# An antibody Fv against a SnoaL-like protein, edit by edit

The target was a SnoaL-like domain-containing protein from Pseudomonadota, and the site was a largely helical surface near its N-terminus. The structures and binding outcomes described here all came from prediction, and none was measured.

Target sequence: MDTDKLIELTRNYVTLSNDHNLPFIQPLFADDATYHSAYFGEYKGSAVIHAMMTSFFTRFPDVHWEVAEYRGIEDNGVEFAFVITGLDASSGERVIRQGIERIYFTPDDLIKHIEVLKPHN

Starting Fv: VH: QVQLVQSGAEVKKPGASVKVSCKASGYTFTNLVIHWVRQAPGQGLEWIGYIVGIKGIAYYNQKFKNRVTMTRDTSTSTAYMELSRLRSEDTAVYYCAREPLITTTSRRGMEIWGQGTTLTVSS VL: DIQMTQSPSSLSASVGDRVTITCKASQSILLGGKNSLNWYQQKPGKAPKLLIYAASSLQSGVPSRFSGSGSGTDFTLTISPVQAEDFATYYCQQGNLYSYTFGAGTKLELK

Computed backbone of the complex, before any changes:
Amino acid sequence: MDTDKLIELTRNYVTLSNDHNLPFIQPLFADDATYHSAYFGEYKGSAVIHAMMTSFFTRFPDVHWEVAEYRGIEDNGVEFAFVITGLDASSGERVIRQGIERIYFTPDDLIKHIEVLKPHN
Amino acid sequence: QVQLVQSGAEVKKPGASVKVSCKASGYTFTNLVIHWVRQAPGQGLEWIGYIVGIKGIAYYNQKFKNRVTMTRDTSTSTAYMELSRLRSEDTAVYYCAREPLITTTSRRGMEIWGQGTTLTVSS
Amino acid sequence: DIQMTQSPSSLSASVGDRVTITCKASQSILLGGKNSLNWYQQKPGKAPKLLIYAASSLQSGVPSRFSGSGSGTDFTLTISPVQAEDFATYYCQQGNLYSYTFGAGTKLELK
């Protein structure tokens, strides 16, 4: 796939995430997509990922991702560093977290896998 | 050059079904959400639902109580809306409209509209 | 469902006037710090035309005399100065999550 196209798809995913647009996010995933986060574990299947994201936006009702740049990586992937900010509704405290995210795509432009990494190894 | 072209006017009897088509051109169909909106004579706009181009997932206004089905054919860049068990109050102009699924800006609304398809339901 | 109440239902204006149309949501539509509130213009026999998206963003090709404002439940479309081609019906519309709702419309007429 064209790297510029994959970056556009990734930028759109971040935009939809910042809009909390769960209905437009859900169809972006392949049915058998996987999601792994160094922070909160592994999710398999688009329905399970959607439920996890629904719970996440409920817990962080004003959460926002700031991303400066995107770069192509191997295996039809895109990587970006992010800063997330938001209110943690469970504690009442505002949080700031950094991370690295990698999104891998199928040949049909669907999200195959998301990997969320801590910024320090 | 980006446009949505809808199928022609329909006349139906109560109890029948209608299937309206909406062909997208000048843009990648899988990057779109296609809405369906109707307008009865002298009335306002009423949202029916939408279908997502890339995956064919549809969301419907609850008012239509399983009378509406939305489908699409990515090979022809065409969305379809079928309304069944027609009633006289279904007489309206039916529009398709696109909203970008793939965008660099937040929530864009229904940017481009088809020309409308007039449905008349009468005995 | 989120109901959208537009006011007024109609108004008269002269070319050059400042016109304000309001739209009130039955509950807040603020989500992720943003409002999915759009404004459309419709002339008789024509499809609607998008003017404003995301409460205040001007659609490409729309004159700057159109502006939108508001957040949460209360939204405003302003036309200043009104031009001859602006006499039409205006609709607000929310698109929050799984549901889309239009206001009943506001008809702007030549005085």
């Amino acid at each position: 796939m064209d790297t510029d196209k994959l970056i556009e798809l990734t930028r759109n995913y971040v935009t939809l995430s910042n809009d909390h647009n769960l209905p437009f996010i859900q169809p972006l995933f392949a049915d058998d997509a996987t999601y792994h986060s160094a922070y909160f574990g592994e999710y398999k299947g688009s329905a399970v990922i959607h439920a996890m994201m629904t719970s996440f936006f409920t817990r962080f009702p004003d959460v926002h991702w700031e991303v400066a740049e995107y770069r192509g990586i191997e295996d039809n992937g895109v990587e970006f560093a992010f800063v997330i900010t938001g209110l943690d509704a469970s504690s009442g405290e505002r949080v700031i977290r950094q991370g690295i995210e990698r999104i891998y795509f199928t040949p049909d432009d669907l999200i195959k896998h998301i990997e969320v990494l801590k910024p320090h190894n | 050059q980006v446009q949505l072209v809808q199928s022609g006017a329909e006349v139906k009897k109560p109890g029948a079904s209608v299937k309206v088509s909406c062909k997208a051109s000048g843009y990648t169909f899988t990057n779109l959400v296609i809405h369906w909106v109707r307008q009865a004579p002298g009335q306002g706009l009423e949202w029916i639902g939408y279908i997502v181009g890339i995956k064919g997932i549809a969301y419907y206004n609850q008012k239509f109580k399983n009378r509406v089905t939305m489908t699409r054919d990515t090979s022809t860049s065409t969305a379809y809306m079928e309304l069944s068990r027609l009633r006289s109050e279904d007489t309206a102009v039916y529009y398709c409209a696109r909203e970008p699924l793939i965008t660099t800006t937040s929530r864009r609304g229904m940017e481009i509209w088809g020309q409308g398809t007039t449905l008349t339901v009468s005995s | 469902d989120i109901q959208m109440t537009q006011s007024p239902s109609s108004l008269s204006a002269s070319v050059g006037d400042r016109v304000t149309i309001t739209c009130k949501a039955s509950q807040s539509i603020l989500l992720g710090g943003k409002n999915s509130l759009n404004w459309y213009q419709q002339k008789p026999g024509k499809a609607p035309k998008l003017l404003i998206y995301a409460a205040s963003s001007l659609q490409s090709g729309v004159p700057s005399r159109f502006s939108g404002s508001g957040s949460g439940t209360d939204f405003t479309l302003t036309i200043s100065p009104v031009q001859a081609e602006d006499f039409a019906t205006y609709y607000c519309q929310q698109g929050n999550l799984y549901s889309y709702t239009f206001g009943a419309g506001t008809k702007l007429e030549l005085k």

The site ran mainly from Glu8 to Asp31 of the target and also took in residues further along the chain, including His50 and Leu110. Binder residues are marked VH or VL below, and unmarked ones belong to the target. Numbering is sequential along each chain. Each variant was made from, and compared with, the best design so far, called the incumbent.

## 1. Arginine in place of VH Tyr50

With arginine in place of VH Tyr50, the modelled complex appeared far less stable than the starting one. This CDR-H2 tyrosine had rested against the target's Phe24, and with arginine there was no reliable binding arrangement to inspect. A flexible, charged side chain was probably a poor substitute for a ring beside that hydrophobic residue. The starting design remained the incumbent.

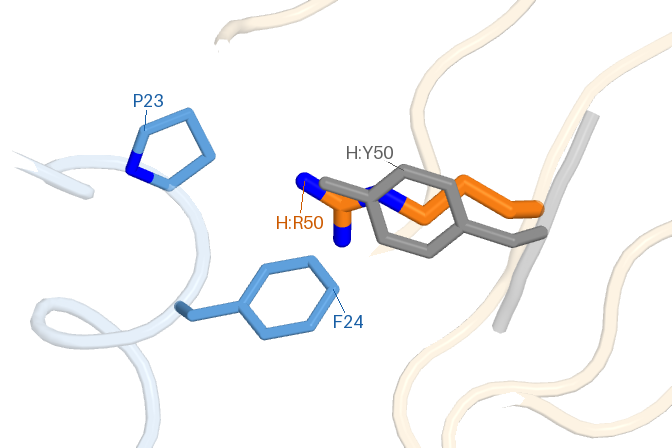
Arginine in place of VH Tyr50, with the old side chain gray, the new one orange, and target Pro23 and Phe24 blue. Each close-up shows one of several predicted models, with close polar atoms joined by dashes; a bond that most other predictions lack is treated as absent in the text.

## 2. Histidine in place of VH Arg107

With histidine in place of VH Arg107, the complex was predicted to form more readily, and this variant became the incumbent. The CDR-H3 arginine had only grazed target Asp19, His20 and Asn21, whereas histidine settled against Asn21. VH Ser106 gained packing against Asp19 and VL Tyr98 a hydrogen bond to Gln26, although VH Ile57 eased off Pro27 and VL Leu97 off Pro23. The compact ring may have let the loop sit better along this polar stretch.

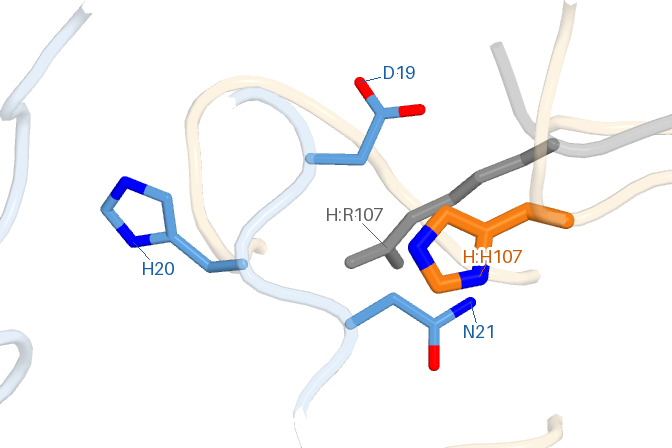
Histidine in place of VH Arg107, with target Asp19, His20 and Asn21.

## 3. Serine in place of VH Leu101

Serine in place of VH Leu101 made a far weaker predicted binder, and leucine stayed. From CDR-H3, its side chain had lain against target Phe24 and Leu28 while its backbone hydrogen-bonded to Asn12. The variant could not be placed on the target with confidence. Since serine offered the same backbone groups, the likelier cause was the loss of nonpolar bulk over a hydrophobic patch.

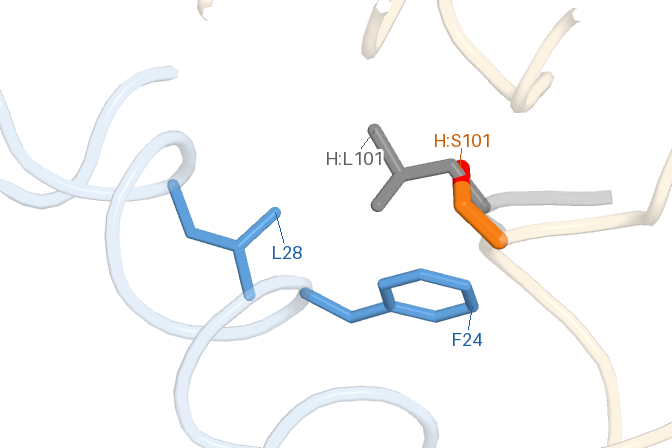
Serine in place of VH Leu101, with target Phe24 and Leu28.

## 4. Isoleucine in place of VL Tyr98

For isoleucine in place of VL Tyr98, computed binding deteriorated sharply, and the incumbent stood. The CDR-L3 tyrosine had leaned on target Pro23 and hydrogen-bonded to Gln26 and His50. Isoleucine kept only the proline contact, and VH Tyr50 also lost its packing against Phe24. Hydrophobicity alone seemed insufficient, perhaps because the position needed tyrosine's reach, flat ring or hydroxyl.

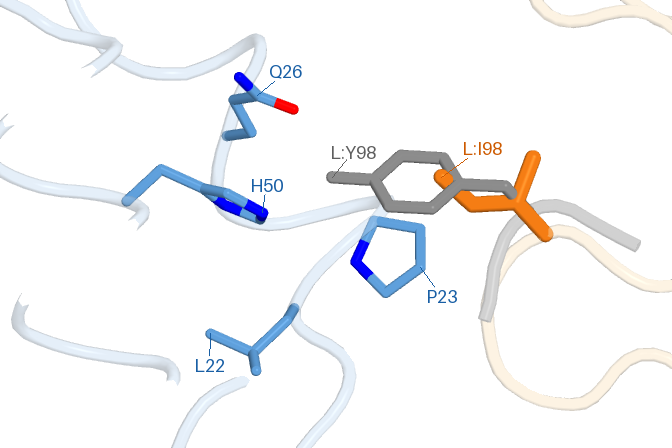
Isoleucine in place of VL Tyr98, with target Leu22, Pro23, Gln26 and His50.

## 5. Methionines in place of VL Lys34 and VL Tyr98

Once methionines stood in place of VL Lys34 and VL Tyr98, the binder was expected to grip far more loosely than the incumbent. No dependable pose emerged, and neither edit was kept. Methionine could reproduce neither the CDR-L1 lysine's salt bridge to target Asp19 nor the tyrosine's hydrogen bonding to Gln26 and His50. Either loss might have mattered, but their shares could not be separated.

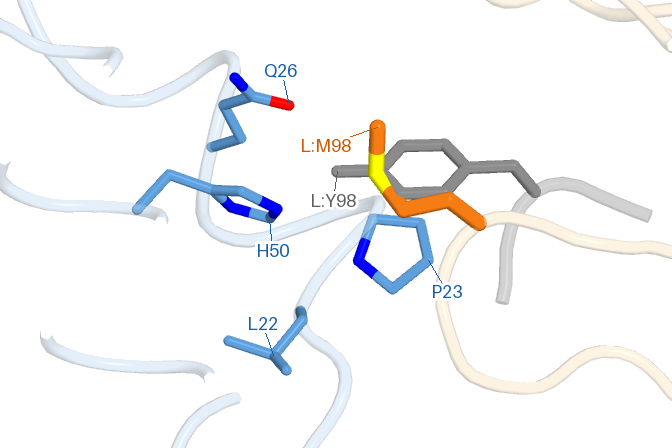
Methionine in place of VL Tyr98, with target Leu22, Pro23, Gln26 and His50.

## 6. Serine in place of VH Ile54

The binder with serine in place of VH Ile54 was predicted to bind less avidly than the incumbent and was set aside. Isoleucine had reached from CDR-H2 to target Asp109 and Leu110, whereas serine merely brushed Pro27. The hydrogen bond from VL Tyr98 to Gln26 also disappeared. Serine was presumably too short and polar to cover Leu110.

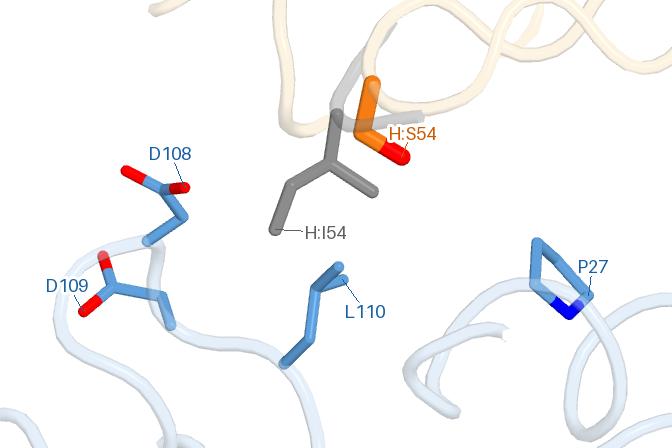
Serine in place of VH Ile54, with target Pro27, Asp108, Asp109 and Leu110.

## 7. Tryptophan in place of VH Tyr59

Carrying tryptophan in place of VH Tyr59, the modelled complex appeared less stable, so tyrosine was retained. That CDR-H2 residue had hydrogen-bonded to target Gln26, but tryptophan found no lasting contact. VH Ile57 returned to Pro27, apparently without making up the difference. The larger ring probably could not present its polar group where the glutamine could use it.

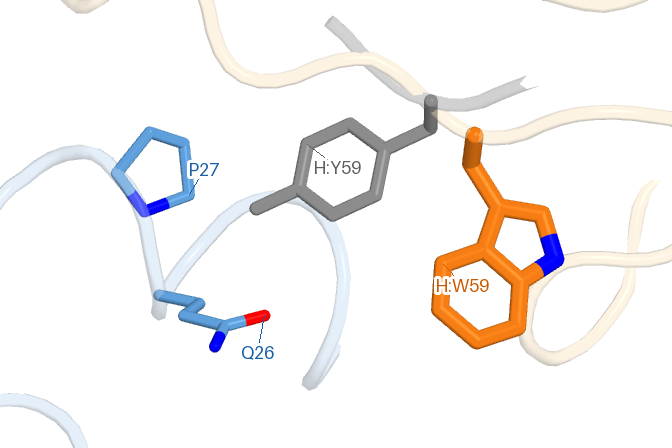
Tryptophan in place of VH Tyr59, with target Gln26 and Pro27.

## 8. Tyrosine in place of VH Lys55

With tyrosine in place of VH Lys55, the complex was predicted to form far less readily, and the edit was dropped. This CDR-H2 lysine had lain along target Pro27, hydrogen-bonded to the backbone of Phe29 and formed a salt bridge with Asp31. The variant's placement was too uncertain to interpret. Still, a rigid, neutral ring seemed ill suited to replace a flexible chain whose charged tip could serve a carbonyl and a carboxylate together.

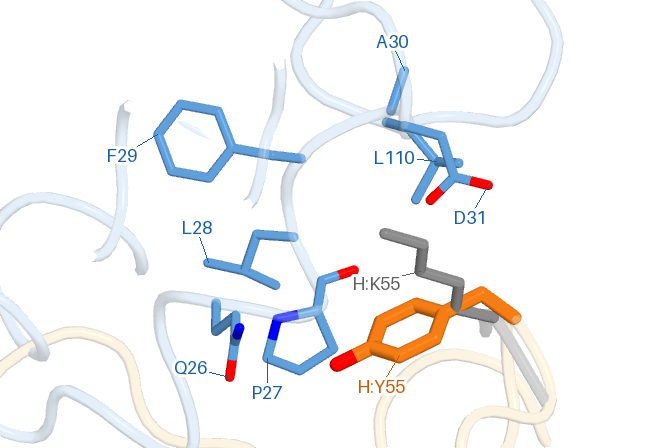
Tyrosine in place of VH Lys55, laid onto the earlier design's pose, with target residues including Pro27, Phe29 and Asp31.

## 9. Histidine in place of VH Ile54 and proline in place of VH Ser106

Given histidine in place of VH Ile54 and proline in place of VH Ser106, the Fv ended up a far weaker predicted binder. It had no convincing docked position, and the incumbent stood. The isoleucine had covered target Asp109 and Leu110, while the CDR-H3 serine had touched and hydrogen-bonded to Asp19. Histidine added polarity beside a leucine, and proline removed hydrogen-bond donors and constrained the backbone. Either edit, or both, could have been responsible.

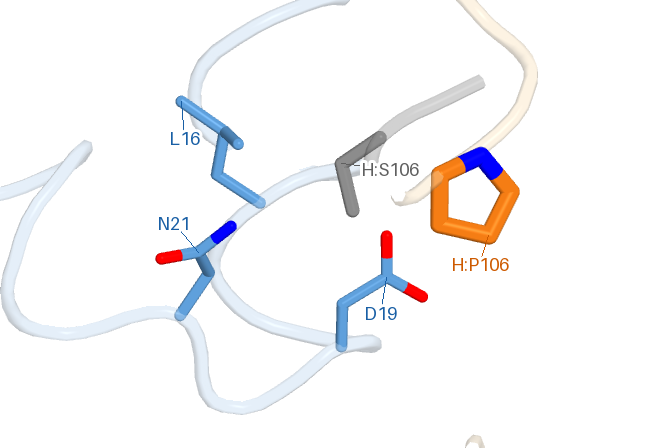
Proline in place of VH Ser106, with target Leu16, Asp19 and Asn21.

## 10. Tyrosine in place of VL Asn96 and glycine in place of VL Leu97

With tyrosine in place of VL Asn96 and glycine in place of VL Leu97, computed binding improved, and both CDR-L3 edits entered the incumbent. The contacts did not explain this. Before and after, VL position 96 had no persistent contact with the target, and VL position 97 only skimmed Pro23. Glycine may have relaxed the loop next to VL Tyr98, but this variant could not assign credit to either edit.

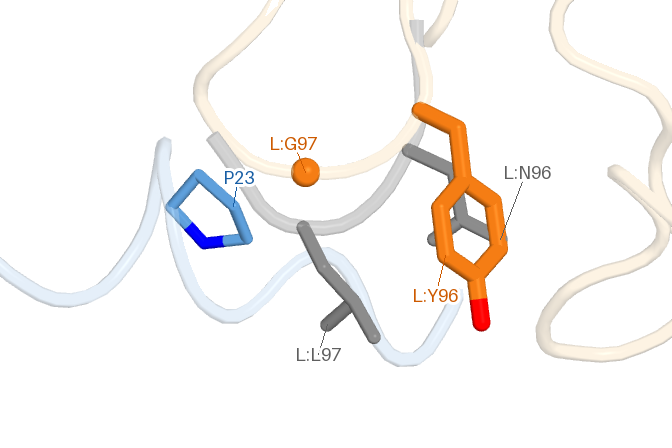
Glycine in place of VL Leu97 and tyrosine in place of VL Asn96, with target Pro23.

## 11. Arginine in place of VH His107

Once arginine was back in place of VH His107, the predicted grip was looser than the incumbent's, so histidine stayed. By now histidine made only glancing contact with target Asp19 and Asn21. Arginine actually packed against Asn21, but VH Ser106 lost its hydrogen bond to Asp19. Contact with Asn21 was therefore an unlikely source of histidine's advantage. In both comparisons histidine went with better engagement of Asp19 by the neighbouring serine, suggesting an indirect benefit.

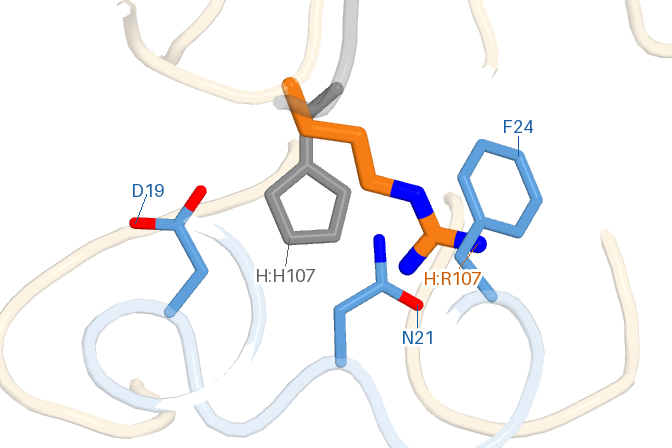
Arginine in place of VH His107, with target Asp19, Asn21 and Phe24.

## 12. Serine in place of VH Thr103

The binder with serine in place of VH Thr103 was expected to bind about as avidly as the incumbent, which kept its place. Either residue at this CDR-H3 position hydrogen-bonded to target Asn12 through its backbone. That probably explained why threonine's methyl group mattered so little.

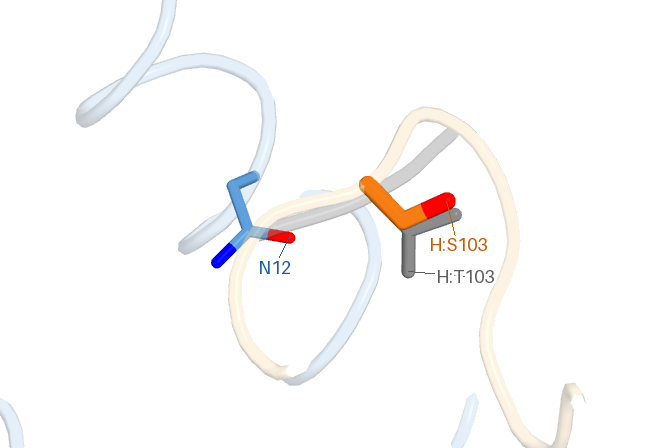
Serine in place of VH Thr103, with target Asn12.

## 13. Tyrosine in place of VL Lys34

Carrying tyrosine in place of VL Lys34, the modelled complex appeared less stable, and lysine was kept. Both side chains lay against target Asp19, but only lysine formed a salt bridge. With packing preserved, the comparison pointed to positive charge as the useful feature opposite this aspartate.

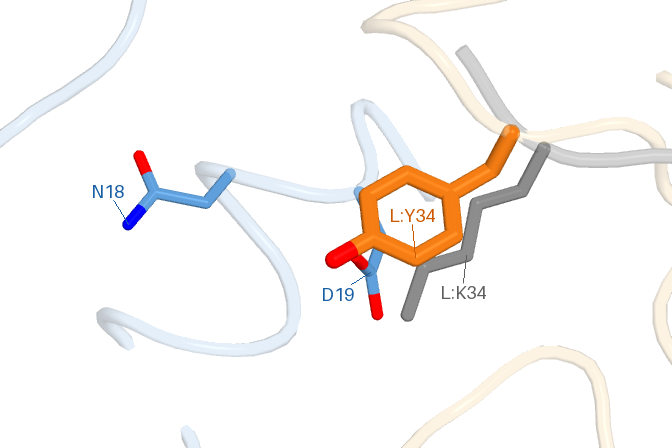
Tyrosine in place of VL Lys34, with target Asn18 and Asp19.

## 14. Phenylalanine in place of VH Val52

With phenylalanine in place of VH Val52, the complex was predicted to form more readily, giving a new incumbent. The CDR-H2 valine had reached only target Pro27, whereas phenylalanine spanned Pro27 and Phe24. VH Ile57 also regained Pro27, while VH Ile54 lost Asp109 and VL Tyr98 its hydrogen bond to Gln26. Aromatic rings pack well against prolines and other rings, and fuller coverage of this nonpolar surface plausibly outweighed the losses.

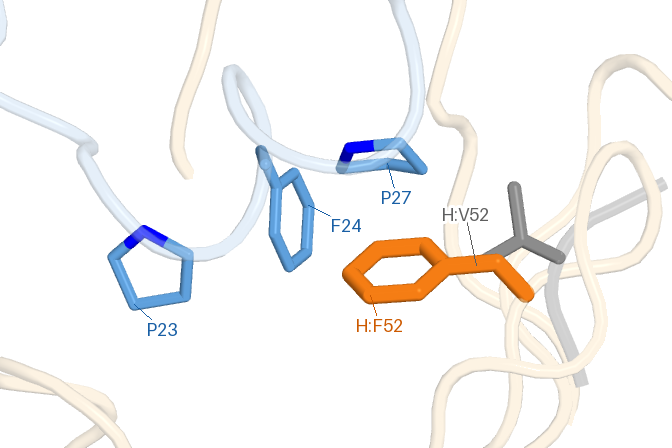
Phenylalanine in place of VH Val52, with target Pro23, Phe24 and Pro27.

## 15. Asparagine in place of VL Tyr96

Restoring asparagine in place of VL Tyr96 gave a stronger predicted binder, which became the incumbent. Tyrosine had made no consistent contact, and asparagine scarcely reached target Asn21, so local contacts offered little explanation. Elsewhere, VH Phe52 and VH Tyr59 picked up Pro23, and VH Thr104 met Arg11. VH Ile102 lost its packing against Asn12, as did VH Ser106 and VL Lys34 against Asp19, suggesting that the Fv had resettled. The result also pointed to VL Gly97 as the useful edit in variant 10, although VH Phe52 had arrived in between.

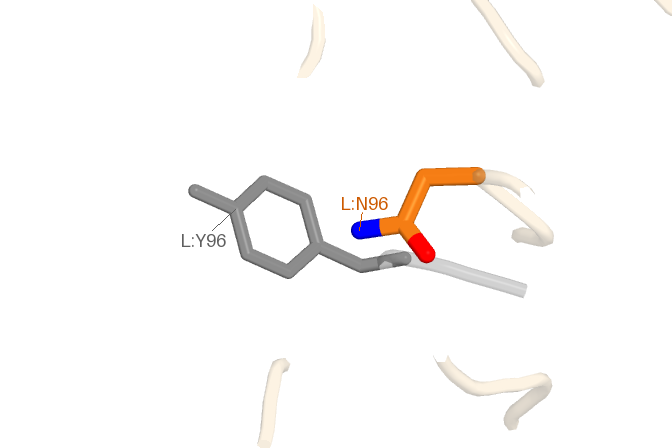
Asparagine in place of VL Tyr96, with no target residue near enough to be drawn.

## The resulting design

Variant 15 was the best overall and was predicted to bind far better than the start, with a confidently modelled interface. It carried phenylalanine in place of VH Val52, histidine in place of VH Arg107 and glycine in place of VL Leu97.

Final Fv: VH: QVQLVQSGAEVKKPGASVKVSCKASGYTFTNLVIHWVRQAPGQGLEWIGYIFGIKGIAYYNQKFKNRVTMTRDTSTSTAYMELSRLRSEDTAVYYCAREPLITTTSHRGMEIWGQGTTLTVSS VL: DIQMTQSPSSLSASVGDRVTITCKASQSILLGGKNSLNWYQQKPGKAPKLLIYAASSLQSGVPSRFSGSGSGTDFTLTISPVQAEDFATYYCQQGNGYSYTFGAGTKLELK

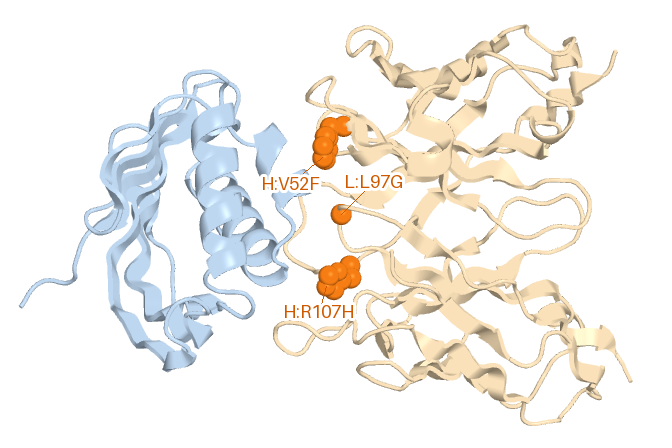
The whole final complex, with the target pale blue, the binder pale orange and side chains that differ from the start as orange spheres.

## What this target wanted from a binder

The predictions favored aromatic and aliphatic cover over target Pro23, Phe24, Pro27 and Leu28. Rings suited VH positions 50 and 52, and leucine suited VH position 101, while VH Ile54 extended the nonpolar contact to Leu110. Tyrosine was preferred at VH position 59, where it hydrogen-bonded to Gln26, and at VL position 98. The latter ended with only its Pro23 packing, so its shape may have mattered as much as its hydroxyl.

Around that core, the predictions favored lysines opposite aspartates, with VH Lys55 at Asp31 and VL Lys34 at Asp19. VH Ser106 also hydrogen-bonded to Asp19, and histidine was preferred to arginine beside it. Asn12 was held by the CDR-H3 backbone, and VH position 103 accepted serine or threonine. In CDR-L3, VL Asn96 with VL Gly97 fared best, for reasons the contacts left unclear.

The edits to avoid, by these predictions, were those that put small polar or charged residues on the hydrophobic contacts, removed the charge from either lysine, or traded an interface tyrosine for a side chain that was simply bigger or greasier.